User: The target is a WXG100 family type VII secretion target from Streptomyces.

Target sequence: MAIELTDELIKLEEAAIAEHTKVLAIQAGHGRPADGDGWTDAQHTAWQQQWDAWRTAAEAVQAAITAHAEATEQSRYEVERELKRKVRHPEPEGE

Starting minibinder sequence: PDEVISLLSEEEIEEVIRLALSYSPEDMKKLQKIVKRLAKATGLTEKIVLEEIMYYVAEKYQSD

Modelled complex:
Amino acid sequence: MAIELTDELIKLEEAAIAEHTKVLAIQAGHGRPADGDGWTDAQHTAWQQQWDAWRTAAEAVQAAITAHAEATEQSRYEVERELKRKVRHPEPEGE
Amino acid sequence: PDEVISLLSEEEIEEVIRLALSYSPEDMKKLQKIVKRLAKATGLTEKIVLEEIMYYVAEKYQSD
């Protein structure tokens, strides 16, 4: 049973990964919130904004997975799992 | 140093990952209850506790 994916799903997952990577970069640069004097207001704001961007992108992926699985009568879990696998190995051969 | 996260049970760790990624007001209230408990237990402010939790969630979350 082959899982069917669309380019739109793949691009949404790639976008969510990019936003998550930006959150991690900010966190690496800021350090732990509980260390030393903690985060400044500016640091907190920049981090919160990027966190929100990541959360929004992740929600868009989840919604798209649900809609796609429903439209194609595929398992939502398997669609999500295959999407993550395919994004890590972006080959044109789908089988 | 990970005094905040070490106070969470395995079930609570899974729950905070889900709650932090949620936008719903109900899930935010549930997260705030956990934050308040941990702030009392650690002596840290609720702001720092919430930041520590969300920091951990982003670090734990894997795109693979």

Every structure and outcome here comes from computation, not from an assay. Can a binder mutant with E51R and D64E out-bind the starting design?

Model: No, it is predicted to fall short. Glu51, on binder helix 4, lies against the target's Pro33, Trp39, His44 and Trp47 and hydrogen-bonds to His44. Arginine keeps that bond but loses both tryptophans, so a long, positive side chain may fit poorly. Binder residue 64 only grazes target Arg88 either way. The start remains the working design.

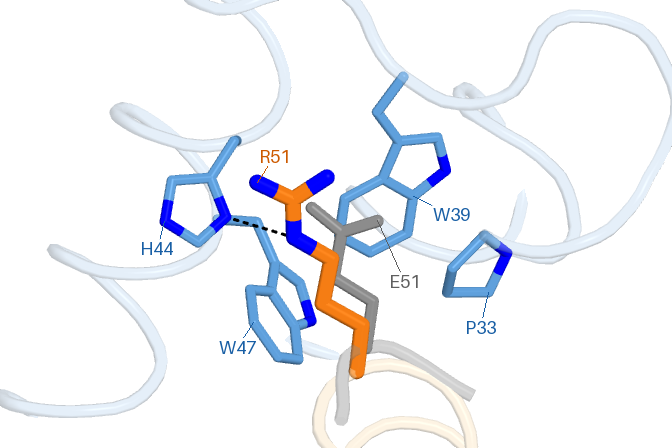
E51R beside target Pro33, Trp39, His44 and Trp47, with the old side chain gray, the new one orange and target residues blue. Dashes in these pictures mark polar contacts in a single prediction; the text goes by what most predictions agree on, which may be fewer bonds.

User: Before I order Y23F with Y55D, does the pair hurt predicted binding?

Model: Yes, badly. The mutant has no reliable placement on the target. In the working design, binder loop residue Tyr23 rests on target Arg55, while Tyr55 on helix 4 fits against target Gln27, Arg32, Pro33 and Trp39. Trading that broad ring for a small, charged aspartate is the likelier cause, though neither substitution is tested alone.

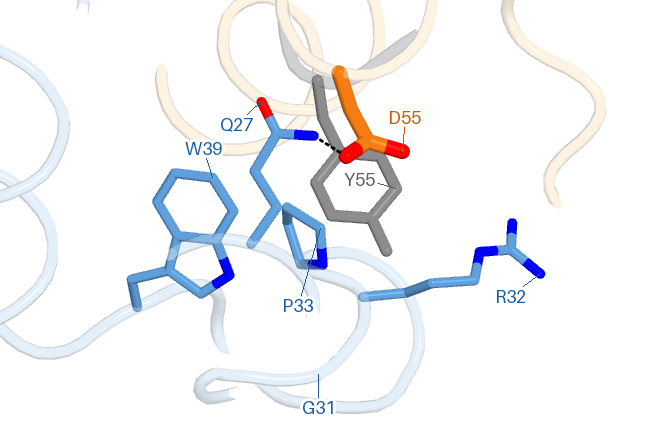
Y55D with target Gln27, Arg32, Pro33 and Trp39.

User: Does the binder bind better with E52Y and Y61S?

Model: No, predicted binding is worse. Both sit on helix 4. Binder Glu52 forms a salt bridge with target Arg32 and a hydrogen bond to the backbone of target Ala34, and the uncharged tyrosine keeps neither. At binder position 61, the small serine retains target Trp54 but loses His20. Either loss could matter.

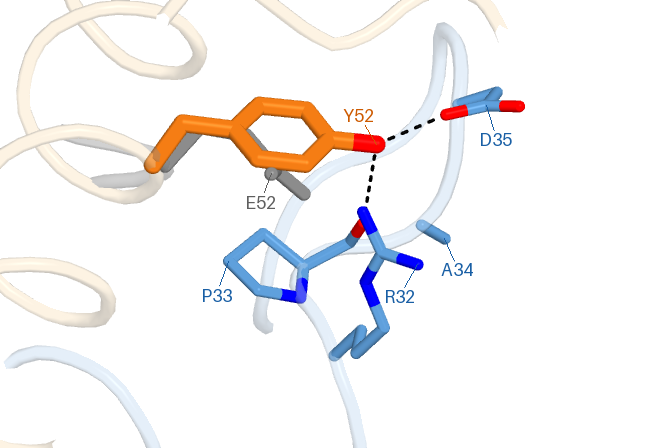
E52Y with target Arg32, Pro33 and Ala34.

User: Do D2Y and S22D weaken or strengthen the binder's grip?

Model: Neither, the modelled grip is essentially unchanged. Binder loop residue 2 gives up its salt bridge with target Arg32, and residue 22 on helix 2 loses a faint contact with target Arg55. That suggests this particular salt bridge is dispensable. Neither substitution is kept.

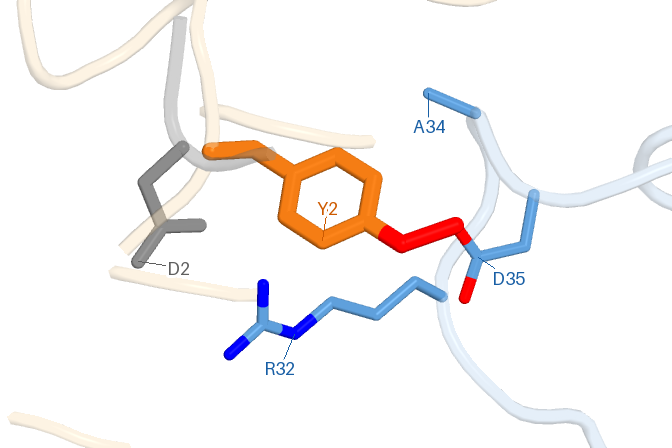
D2Y with target Arg32, Ala34 and Asp35.

User: Do E51K and V57R leave binding unchanged?

Model: No, predicted binding goes down. Like arginine, lysine at binder position 51 holds target Pro33 and His44 but loses Trp39 and Trp47. Further along helix 4, replacing Val57 removes a hydrophobic contact with target Trp51. New contacts with target Arg88 and Ile17 apparently fail to compensate.

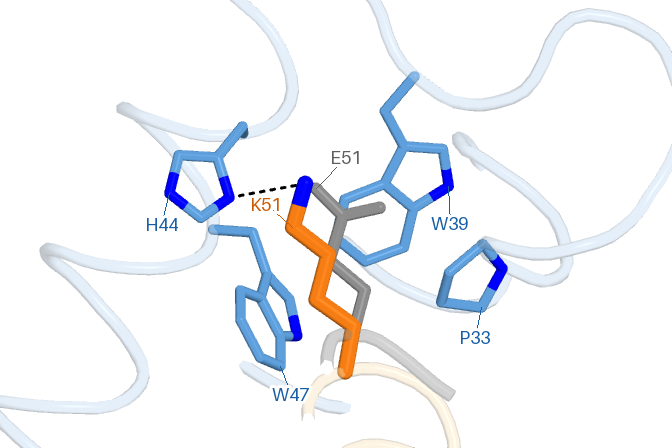
E51K with target Pro33, Trp39, His44 and Trp47.

User: Can the mutant with S22Q and S63Q out-bind the working design?

Model: No, they tie in the prediction, so the working design stands. Binder Gln22 brushes target Arg55 as serine does. Gln63 on binder helix 4 reaches target Glu13, Ile17 and Lys84, where serine has no stable contact, but probably too lightly to matter.

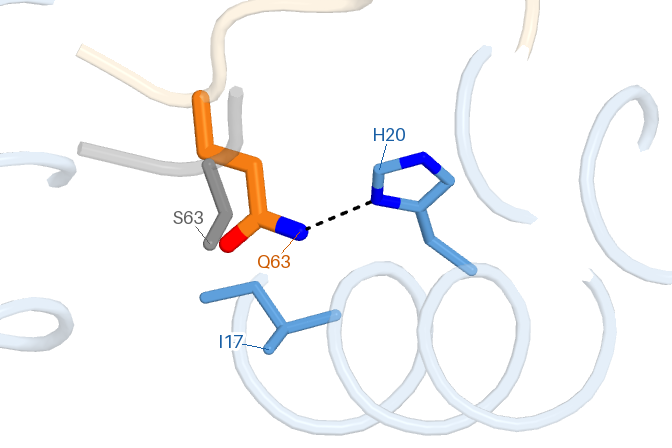
S63Q with target Ile17 and His20.

User: Before A20W and M54F go on the order sheet, do they hurt binding?

Model: Yes, binding is expected to suffer. Trp20 on binder helix 2 adds packing against target Trp51, Trp54 and Arg55, but its neighbor Leu21 shifts from target Trp54 to Ala58. On helix 4, Phe54 meets target Trp47 and Trp51, as methionine does. The added rings may crowd an already aromatic surface.

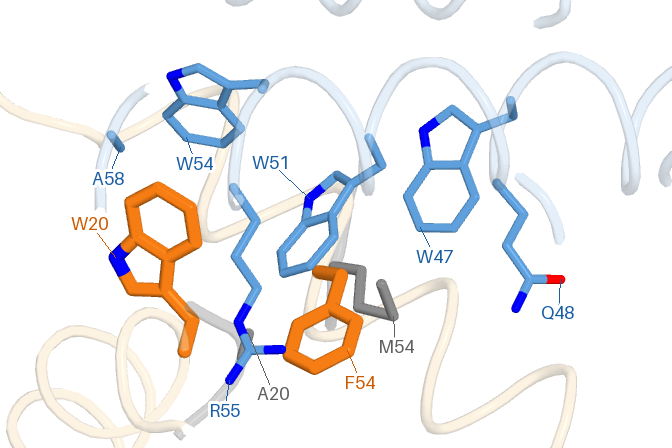
M54F and A20W with target Trp47, Trp51, Trp54 and Arg55.

User: Is binding better with M54S and Y55Q?

Model: No, it is predicted to be far worse, with no dependable pose to inspect. The mutant removes binder Met54, which covers target Trp47 and Trp51, and binder Tyr55, which lies against target Pro33 and Trp39. Smaller, polar side chains probably cannot replace that nonpolar surface. Both mutants lacking Tyr55 fare similarly, although each carries another substitution.

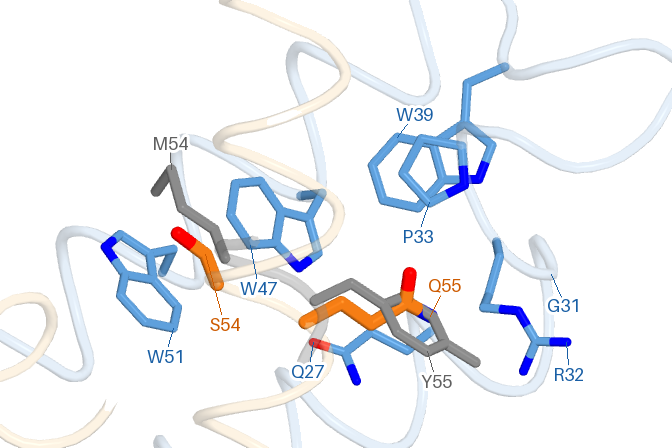
Y55Q and M54S with target Gln27, Pro33, Trp39, Trp47 and Trp51.

User: Do D2S and Y23G loosen or tighten the binder's hold?

Model: They tighten the predicted hold greatly, and both enter the working design. The contacts do not explain it: these binder loop positions give up a salt bridge with target Arg32 and packing against target Arg55, leaving only glancing contacts. Glycine might let the loop after helix 2 bend more favorably, but its effect cannot be separated from the serine's.

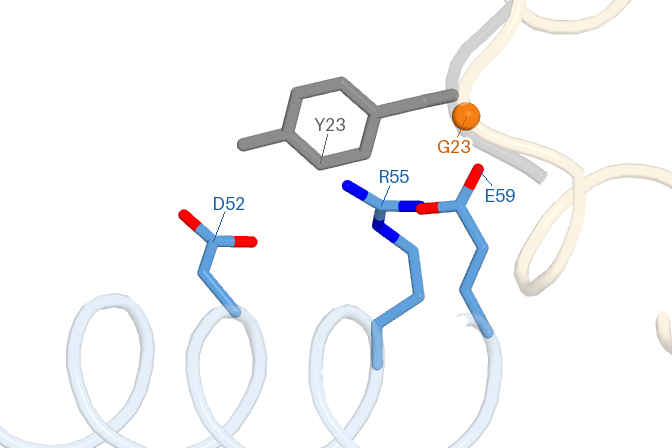
Y23G with target Asp52, Arg55 and Glu59.

User: Does binding stay the same with I48M and E52N?

Model: No, computed binding drops sharply. On binder helix 4, Ile48 and Glu52 both rest on Ala34 in the target's loop. Methionine lies against target Asp37 and Gly38 instead. The shorter, neutral asparagine keeps target Pro33 but loses the Arg32 salt bridge and the Ala34 backbone hydrogen bond. Together they seem to release that part of the loop.

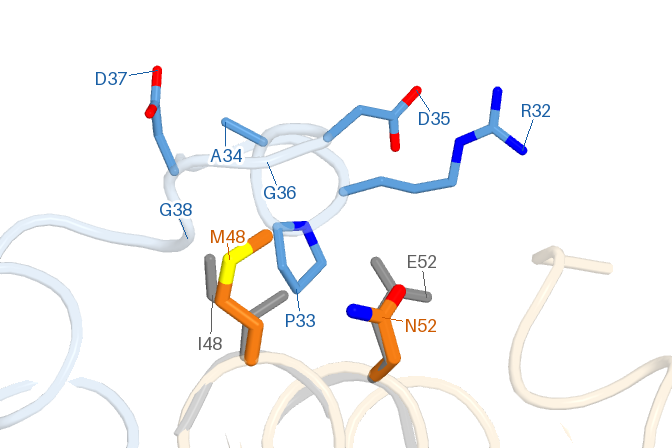
I48M and E52N with target Arg32, Pro33, Ala34, Asp37 and Gly38.

User: Can a mutant carrying P1S and Y61K out-bind the working design?

Model: Yes, it is predicted to, and both substitutions are carried forward. The binder's first residue only skims target Arg32 either way. Binder Lys61 loses target His20 but stays against Trp54, and lysine's long, positively tipped chain can suit an aromatic face. Backbone hydrogen bonds also appear from binder Ser22 to target Arg55 and from binder Asp64 to target Arg88, so the gain may come from how the whole binder settles.

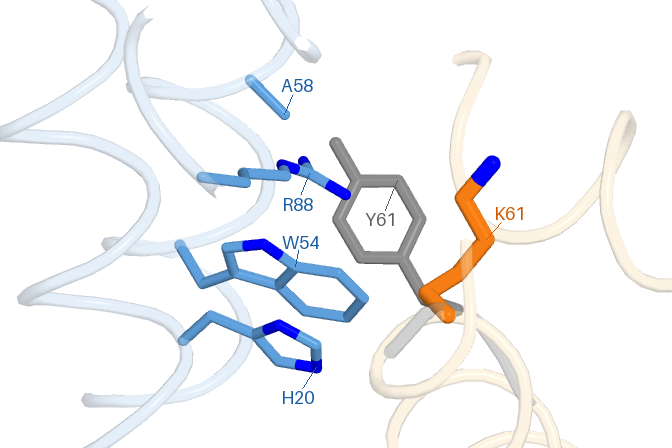
Y61K with target His20, Trp54 and Arg88.

User: Before I order L21Q with E51Q, does that combination harm binding?

Model: Yes, predicted binding suffers heavily. Leu21 on binder helix 2 nestles against target Trp51 and Trp54, with a backbone hydrogen bond to target Arg55, whereas the polar glutamine hardly engages that patch. Binder Gln51 keeps the bond to target His44 and adds one to the Trp39 backbone, but loses packing against His44 and Trp47. New polar contacts seem a poor exchange for that packing.

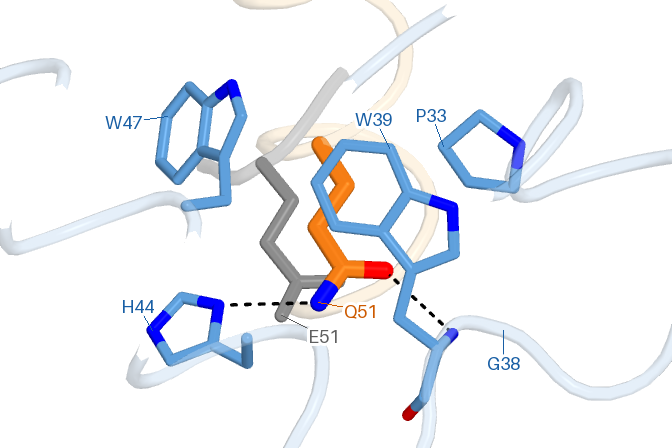
E51Q with target Pro33, Trp39, His44 and Trp47.

User: Does the binder hold the target better with I48Y and Q62V?

Model: No, much worse in the prediction. Both lie on helix 4, where Val62 meets target Leu24 just as glutamine does. Binder Tyr48 spreads beyond target Ala34 onto Pro33 and Gly38. Meanwhile, binder Glu51 loses target Trp47, and backbone bonding to target Arg55 moves from binder Leu21 and Ser22 to Ala20. The bulky ring may be nudging the binder out of position.

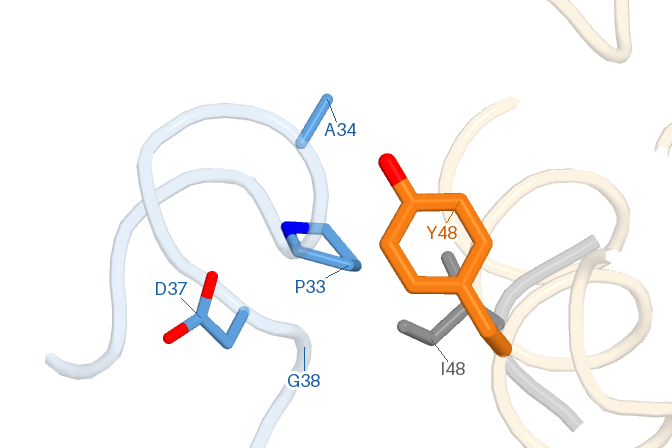
I48Y with target Pro33, Ala34 and Gly38.

User: Do A20W and E51D weaken or strengthen the grip?

Model: They greatly weaken the modelled grip. Binder Asp51 keeps the negative charge and the bond to target His44, but is shorter and loses target Trp39. Binder Trp20 touches target Trp51 as alanine does, while binder Leu21 again leaves target Trp54 and the backbone bonds to target Arg55 disappear. Both shorter reach and crowding are plausible causes.

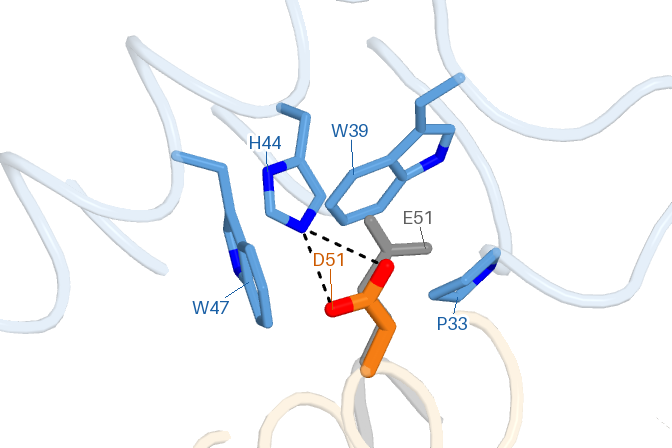
E51D with target Pro33, Trp39, His44 and Trp47.

User: Is binding unchanged by L44K and E51H?

Model: No, it is predicted to fall. Binder loop residue 44 only grazes target Ala34 in either form. Binder His51 keeps glutamate's packing partners but lacks the hydrogen bond to target His44. Nearby, binder Ile48 loses target Ala34, and binder Glu52 loses its salt bridge with target Arg32. Filling the space at position 51 is apparently not enough.

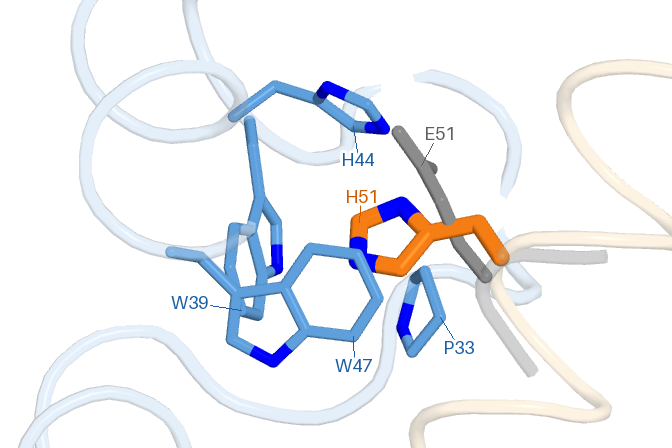
E51H with target Pro33, Trp39, His44 and Trp47.

User: Can the mutant with G23R and Q62A out-bind the working design?

Model: No, it is a predicted tie, and neither substitution is kept. Where glycine makes little contact, binder Arg23 lies along target Arg55, hydrogen-bonds to Thr56 and forms a salt bridge with Glu59. Binder Ala62 still meets target Leu24. The added contacts bring no net gain, perhaps because ordering a flexible arginine has a cost, or because the alanine offsets them.

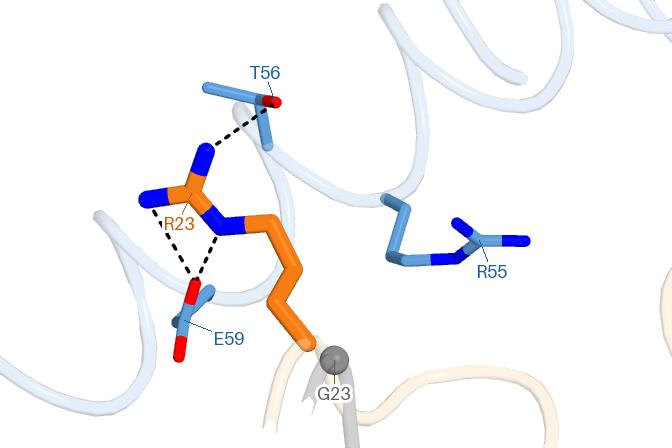
G23R with target Arg55, Thr56 and Glu59.

User: Before I put L44M and K47F on the order sheet, do they hurt binding?

Model: Yes, predicted binding suffers severely, and the binder adopts a different pose. Lys47 on binder helix 4 rests against target His44, whereas Phe47 lands on target Ile17, His20 and Leu24. Binder residue 44 loses its faint contact with target Ala34. An exposed hydrophobic ring may favor this other patch over the original site.

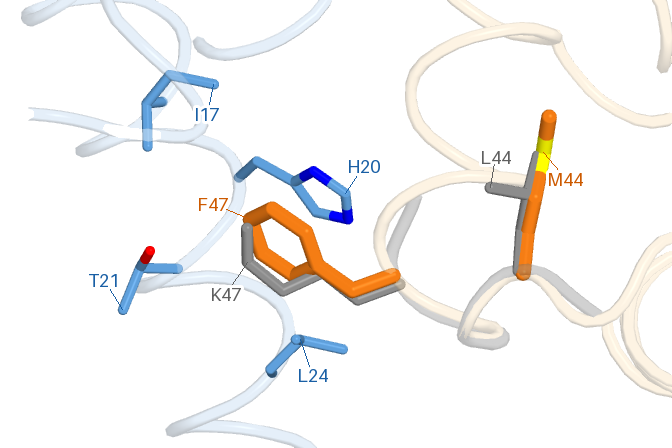
K47F and L44M with target Ile17, His20, Thr21 and Leu24, the old binder overlaid on the new pose.

User: Which design comes out best overall?

Model: The working design with P1S, D2S, Y23G and Y61K. It is predicted to bind far better than the start, and its interface is modelled with confidence.

Final sequence: SSEVISLLSEEEIEEVIRLALSGSPEDMKKLQKIVKRLAKATGLTEKIVLEEIMYYVAEKKQSD

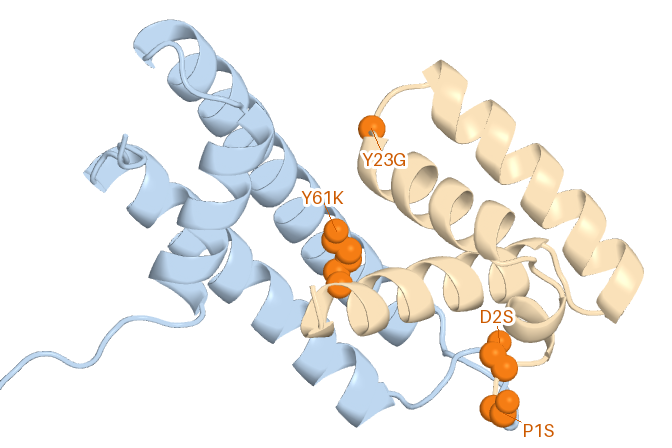
The whole final complex, with the target pale blue, the binder pale orange and side chains that differ from the start as orange spheres.

User: What does this target want from a binder?

Model: The predictions favor an interface carried by binder helix 4, though paired substitutions make each position's role an inference. Glutamate appears to suit binder position 51, hydrogen-bonding to target His44 while reaching Trp39 and Trp47. Mutants with arginine, lysine, glutamine, aspartate or histidine there all fare worse. Against the target loop around Arg32 to Ala34, the binder does best with a branched Ile48, an acidic Glu52 and an aromatic Tyr55.

The target's Trp47, Trp51 and Trp54 favor nonpolar partners of modest size, supplied by binder Ala20, Leu21, Met54 and Val57, with Lys61 alongside. In the binder's loops, serine at 2 with glycine at 23 is favored, although arginine is also tolerated at 23.

The predictions argue against bulky rings at binder positions 20, 47 and 48, polar replacements in the hydrophobic patch, and removing the charge at 51 or 52. They favor preserving this central fit over adding contacts around its edge.